Designing an antibody Fv against a bacterial UspA family protein

The site on this nucleotide-binding universal stress protein posed a mixed chemical problem. A short helix offered leucine, tyrosine and valine side chains, while nearby loops and helices presented acidic groups and backbone polar atoms. A binder had to cover the greasy surface without leaving those polar groups buried and unpaired.

Target sequence: MLKILIAVDGSELSLDGVHHALALVRQGLKASIVLANVQEPATLYELVTTRDPDLIAAASLEAGDHLMASARALLDAAGVAYETDVGVGDVAHTLVDMIERSGSDMIVIGAKGQGAISSALLGSVSQEVAHASPVPVTIVKHADPRDASDGDMAEDVPD

Starting Fv: VH: QVQLRESGPGLVKPSQTLSLTCTVSGDSIDDNVLTWNWIRQRPGRGLEWIGYILYNGITNYNPSLRSRIAISLETAKNQLSLRLSSVSAADTAIYYCARLEKYDEGDTPGAAFAFWGQGTLVTVSS VL: DIQMTQSPSSLSASVGDRVTITCRASHNIDNALNWYQQKPGKAPKLLIYAADNLESGVPSRFSGSGSRTDFTLTISSLQPEDFAAYYCQQIYGQPLTFGQGTRLEIK

HC and LC denote the binder's heavy and light chains, each numbered sequentially rather than by an antibody scheme; residues without either prefix belong to the target. All structures and outcomes here were computed, and none was measured.

In the starting model, HC T35, HC Y52, HC L100, LC I91 and LC L96 surrounded L44. LC A32 and LC Y92 lay against Y45, and the third HC loop reached V48. Farther away, framework residue HC R66 formed salt bridges with D90 and E128.

Mutant 1. Grafting HC Y52I and HC D104E onto the starting design loosened its predicted grip on the target. HC Y52 had rested against L44 and L47 and hydrogen-bonded to the backbone of A42, whereas HC D104 had no lasting contact. Isoleucine lacks both the broad ring and the hydroxyl, which made it the likelier cause, but the mutant could not be placed reliably enough to check. Neither substitution was kept.

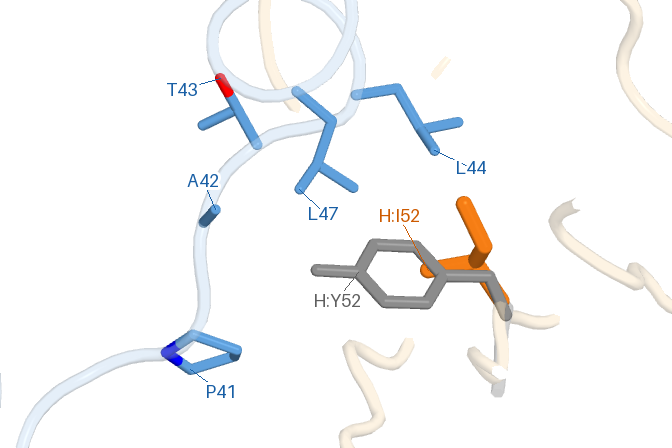
HC Y52I, laid onto the earlier design's pose near A42, L44 and L47, with the old side chain gray, the new one orange and target residues blue. The close-ups each come from a single predicted structure, whose polar contacts are dashed; a bond that most other predictions lack is treated as absent in the text.

Mutant 2. The variant with HC N60S, HC Y61N and LC Y92D was predicted to bind much worse than the start. The original residues had touched three separate patches: HC N60 met P41, HC Y61 met D90 and H93, and LC Y92 met Y45. The mutant's position on the target was uncertain. Exchanging two aromatic rings for small polar groups plausibly removed too much contact surface, and the set was dropped.

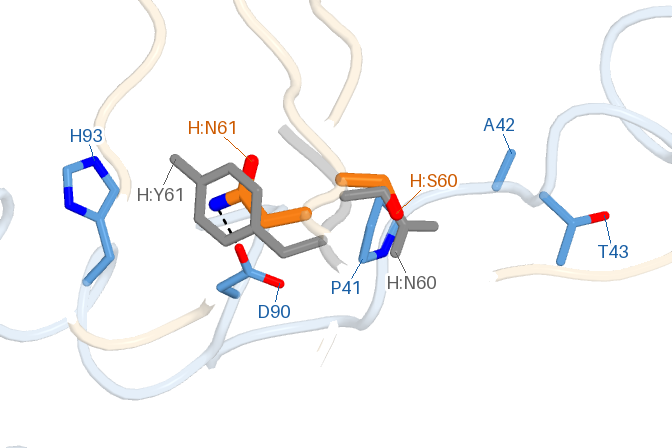
HC N60S and HC Y61N, shown with P41, D90 and H93.

Mutant 3. The LC Q94N and LC L96W variant probably bound far less strongly than the start, according to the model. LC Q94 had leaned on T43, and LC L96 on L44. Asparagine shortened the first side chain, while tryptophan may have crowded the already enclosed L44. No dependable structure emerged to test either idea, so the starting design remained the best so far.

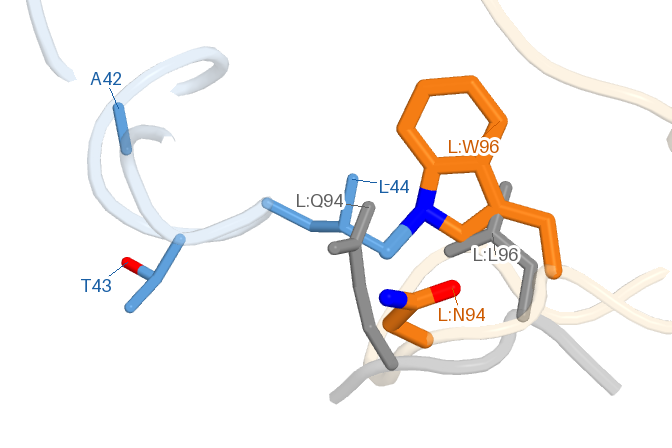
LC Q94N and LC L96W beside A42, T43 and L44.

Mutant 4. Adding HC I58W, HC Y61I and LC I91R greatly loosened the predicted grip. HC I58 had contacted V88, HC Y61 had covered D90 and H93, and LC I91 had helped enclose L44. Arginine would have brought a charge next to that leucine, a likely burial cost, while the other substitutions reshaped the contacts farther out. The binding arrangement was left unresolved, and all three were discarded.

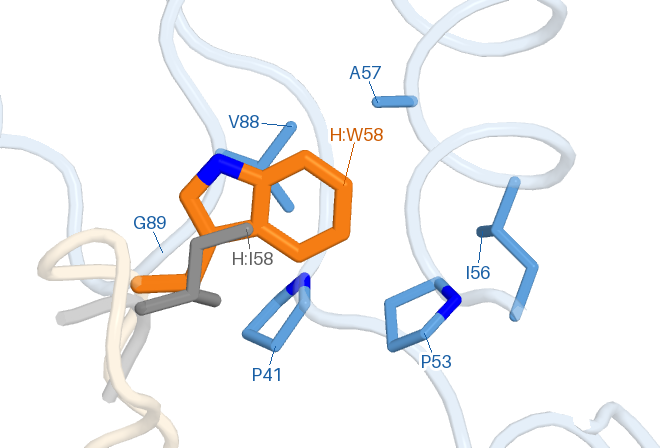
HC I58W, with target residues including P41, V88 and G89.

Mutant 5. The variant carrying LC D30E, LC I91Y and LC Q94R was predicted to bind better than the start. LC E30 reached Y45, which the shorter aspartate had only grazed. LC Y91 kept the L44 contact and added Y45, including a hydrogen bond between their backbones. LC R94 traded glutamine's contact with T43 for a salt bridge to E40, and it both lay against P41 and hydrogen-bonded to its backbone. A long cation suited this acidic loop, although its share of the gain was not isolated.

Elsewhere, HC I58 picked up P41 and HC P109 picked up V48. HC T35 left L44, and the hydrogen bonds from HC Y52 to A42 and from HC K102 to V48 disappeared. This mutant became the best design so far.

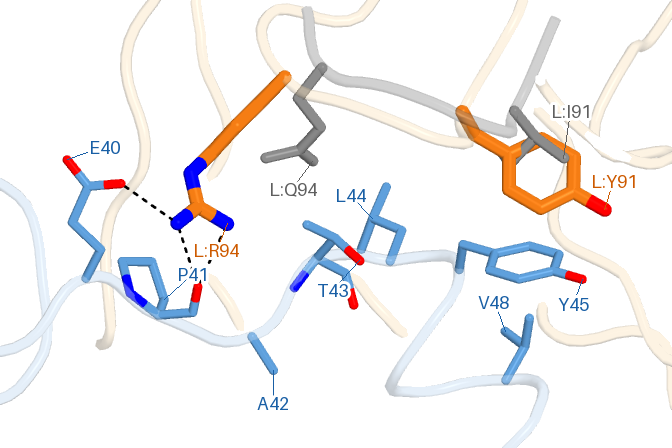
LC Q94R and LC I91Y, shown with E40, P41, L44 and Y45.

Mutant 6. The HC P109V and HC G110S variant probably bound as strongly as mutant 5, by prediction. Valine took over proline's contact with V48, and serine, like glycine, only brushed that residue. One small nonpolar side chain apparently served as well as the other. Mutant 5 was retained.

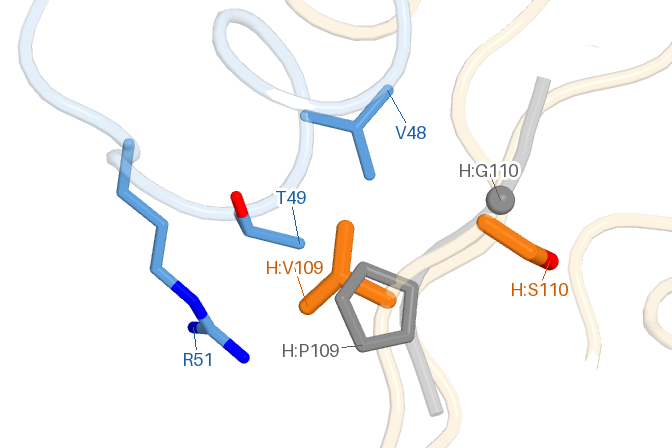
HC P109V and HC G110S near V48, T49 and R51.

Mutant 7. Grafting HC L100F and HC A111V onto mutant 5 weakened its modelled grip. Phenylalanine still met L44, and valine turned alanine's marginal touch on V48 into a full contact. HC V33 gained P53, HC T35 regained L44 and HC Y52 recovered its bond to A42, while HC P109 lost V48. These mostly added contacts did not explain the decline, though the extra bulk may have fitted poorly. The pair was set aside.

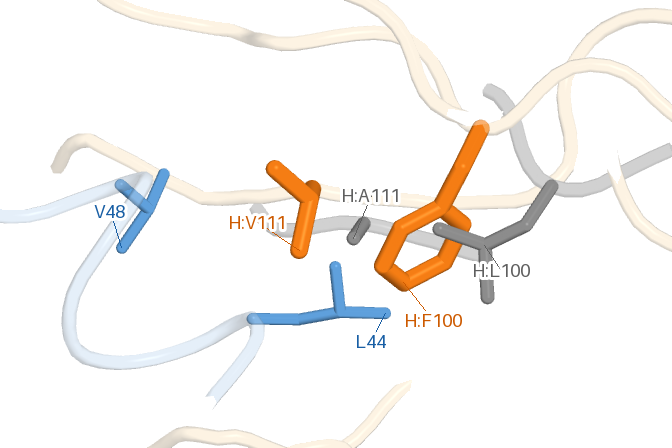
HC L100F and HC A111V with L44 and V48.

Mutant 8. The HC L100G and LC Y92L variant was expected to bind much worse than mutant 5. Glycine removed a side chain that had covered L44, and leucine replaced the ring next to Y45. The model found no trustworthy placement. Together with mutant 7, this hinted that leucine was about the right size at HC 100, although neither mutant changed it alone. Mutant 5 stayed in place.

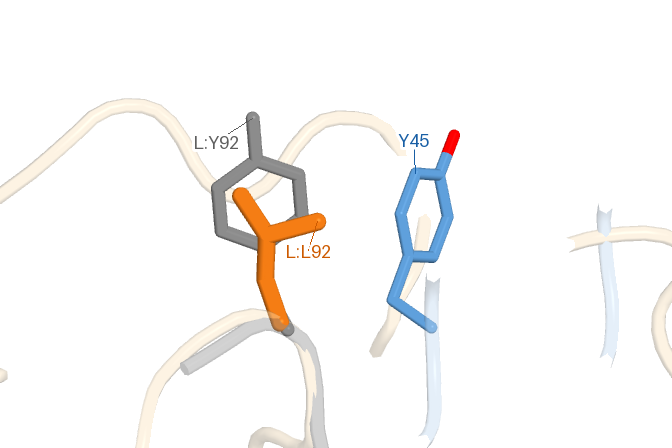
LC Y92L, laid onto the earlier design's pose beside Y45.

Mutant 9. The LC Y92F and LC L96W variant probably bound far less strongly than mutant 5, the calculation indicated, and its docking was uncertain. Phenylalanine preserved the ring that had faced Y45 and lost only a hydroxyl. Tryptophan was the larger change, again replacing a leucine against L44. Its presence in mutant 3 as well pointed to limited room at LC 96, without proving it. Neither substitution was carried forward.

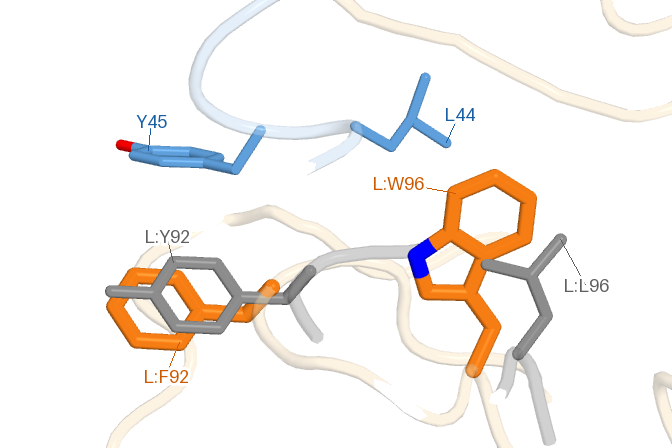
LC Y92F and LC L96W next to L44 and Y45.

Mutant 10. Introducing HC I58V, LC E30I and LC L96D into mutant 5 sharply loosened the predicted grip. The replaced residues had contacted P41 and V88, Y45, and L44, respectively, and no reliable complex showed what their successors did. Aspartate at LC 96 was the chief suspect, since burying a carboxylate against leucine costs hydration and offers no polar partner. The set was rejected.

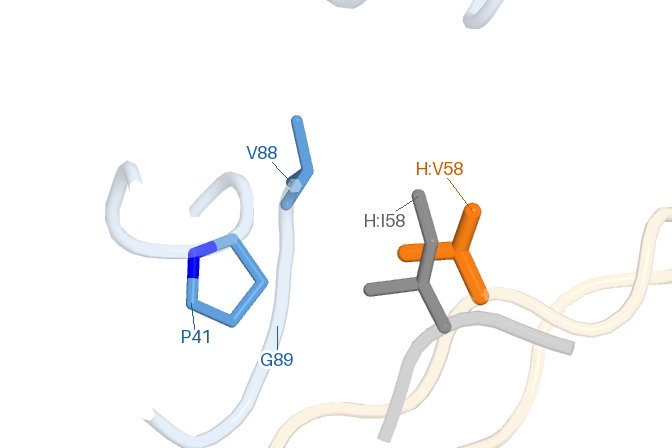
HC I58V with P41, V88 and G89.

Mutant 11. The HC N60V and LC P95S variant was predicted to bind better than mutant 5. Asparagine had hardly reached P41, whereas valine settled against it, a sensible nonpolar match for the proline ring. LC 95 made no stable target contact as either residue, but serine may have relaxed the loop, as neighbouring LC R94 now lay along E40 besides forming its salt bridge. Both substitutions entered the new best design so far.

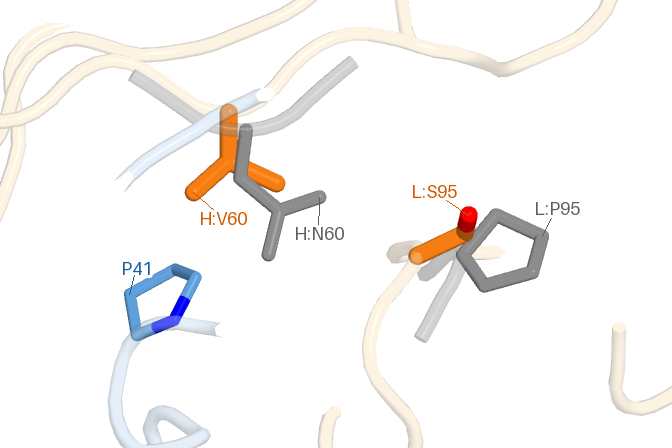
HC N60V and LC P95S, shown with P41.

Mutant 12. The LC A32L and LC Y91S variant probably bound more strongly than mutant 11, as modelled. Leucine continued alanine's contact with Y45. Serine only skimmed L44 and Y45, giving up the tyrosine's packing and backbone hydrogen bond. However, the backbone of LC Y92 now bonded to the backbones of both those residues, and HC K102 regained its bond to V48. Removing the ring may have let the loop sit closer to the helix. HC Y61 lost D90 and HC S67 lost E128, but the pair was carried forward.

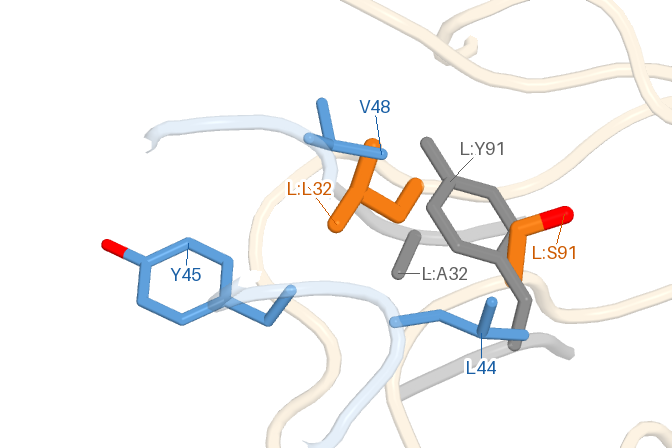
LC Y91S and LC A32L with L44, Y45 and V48.

Mutant 13. Grafting HC Y52R, HC L54Y and HC I58V onto mutant 12 loosened its computed grip. Arginine still touched L44 and tyrosine still touched L47, but the shorter valine held only V88, having lost P41. HC Y61 regained D90, while HC K102 lost its bond to V48. The lost contacts, or a charge replacing the ring beside L44, could have accounted for the result. Mutant 12 remained the best design so far.

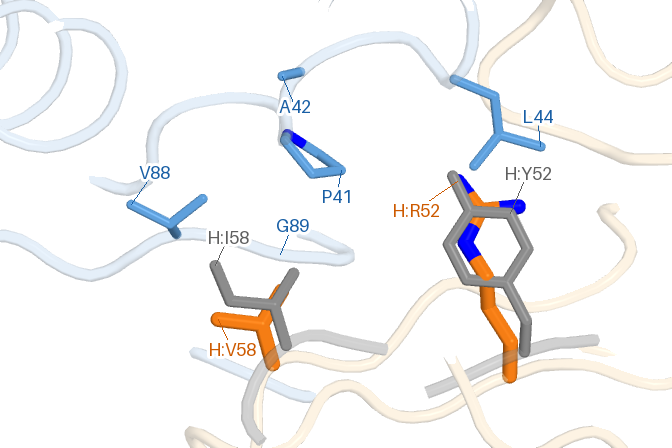
HC I58V and HC Y52R near P41, L44 and V88.

Mutant 14. The variant with HC I58R, HC Y61L and LC Y92H was predicted to bind far worse than mutant 12. Arginine kept V88 but lost P41, and HC L54 came away from L47. Leucine still met H93, and histidine preserved both the Y45 contact and the backbone bonds to L44 and Y45. Such modest contact changes did not fully explain so large a drop; more polar side chains against V88 and Y45 may have contributed. None was kept.

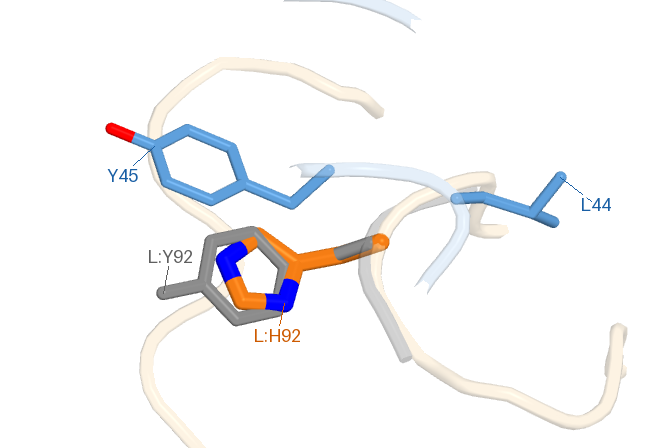
LC Y92H beside L44 and Y45.

Mutant 15. The HC P109I and LC L32S variant probably bound about as strongly as mutant 12, according to the prediction. Isoleucine maintained proline's contact with V48, serine largely withdrew from Y45, and HC R66 added packing against E128. Leucine at LC 32 therefore seemed dispensable, unless the other changes compensated for it. Mutant 12 was kept.

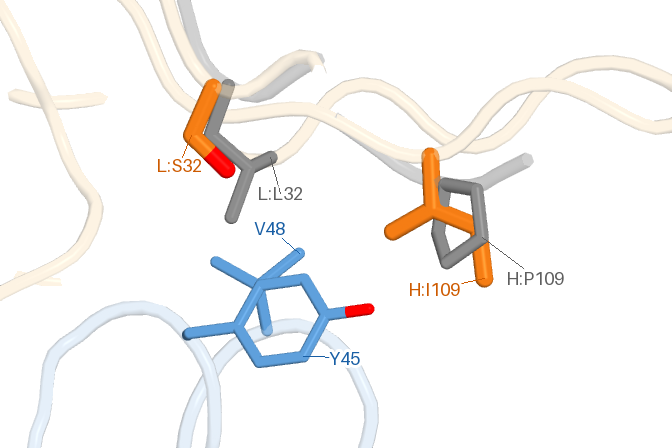
LC L32S and HC P109I with Y45 and V48.

Mutant 12 was the best design overall, with a confidently modelled interface and much stronger predicted binding than the start. It differed from the start by HC N60V and by LC D30E, A32L, I91S, Q94R and P95S.

Final Fv: VH: QVQLRESGPGLVKPSQTLSLTCTVSGDSIDDNVLTWNWIRQRPGRGLEWIGYILYNGITVYNPSLRSRIAISLETAKNQLSLRLSSVSAADTAIYYCARLEKYDEGDTPGAAFAFWGQGTLVTVSS VL: DIQMTQSPSSLSASVGDRVTITCRASHNIENLLNWYQQKPGKAPKLLIYAADNLESGVPSRFSGSGSRTDFTLTISSLQPEDFAAYYCQQSYGRSLTFGQGTRLEIK

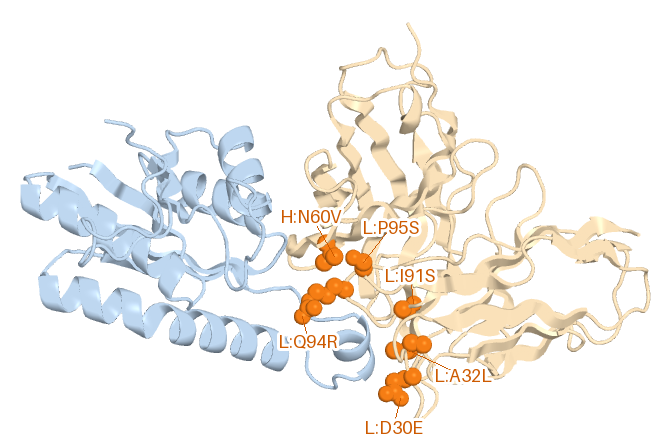
The whole final complex, with the target pale blue, the binder pale orange and side chains that differ from the start as orange spheres.

The predictions favored a snug, uncharged enclosure for L44, built from HC Y52, HC L100 and LC L96. They favored LC Y92 against Y45, with a small residue at LC 91 and backbone hydrogen bonds from LC Y92 and LC G93 to the helix. P41 was best served by the aliphatic HC V60 and HC I58, the latter also spanning to V88. Long cations suited the polar margins: LC R94 at E40, HC K102 at the backbones of V48 and T50, and HC R66, never varied, at D90 and E128. HC 109 accepted proline, valine or isoleucine against V48.

The predictions disfavored sets that placed charge or extra bulk around L44, removed the tyrosines at HC 52, HC 61 or LC 92, or replaced HC I58. Because every mutant combined substitutions, these preferences were firmer for the combinations than for any single position.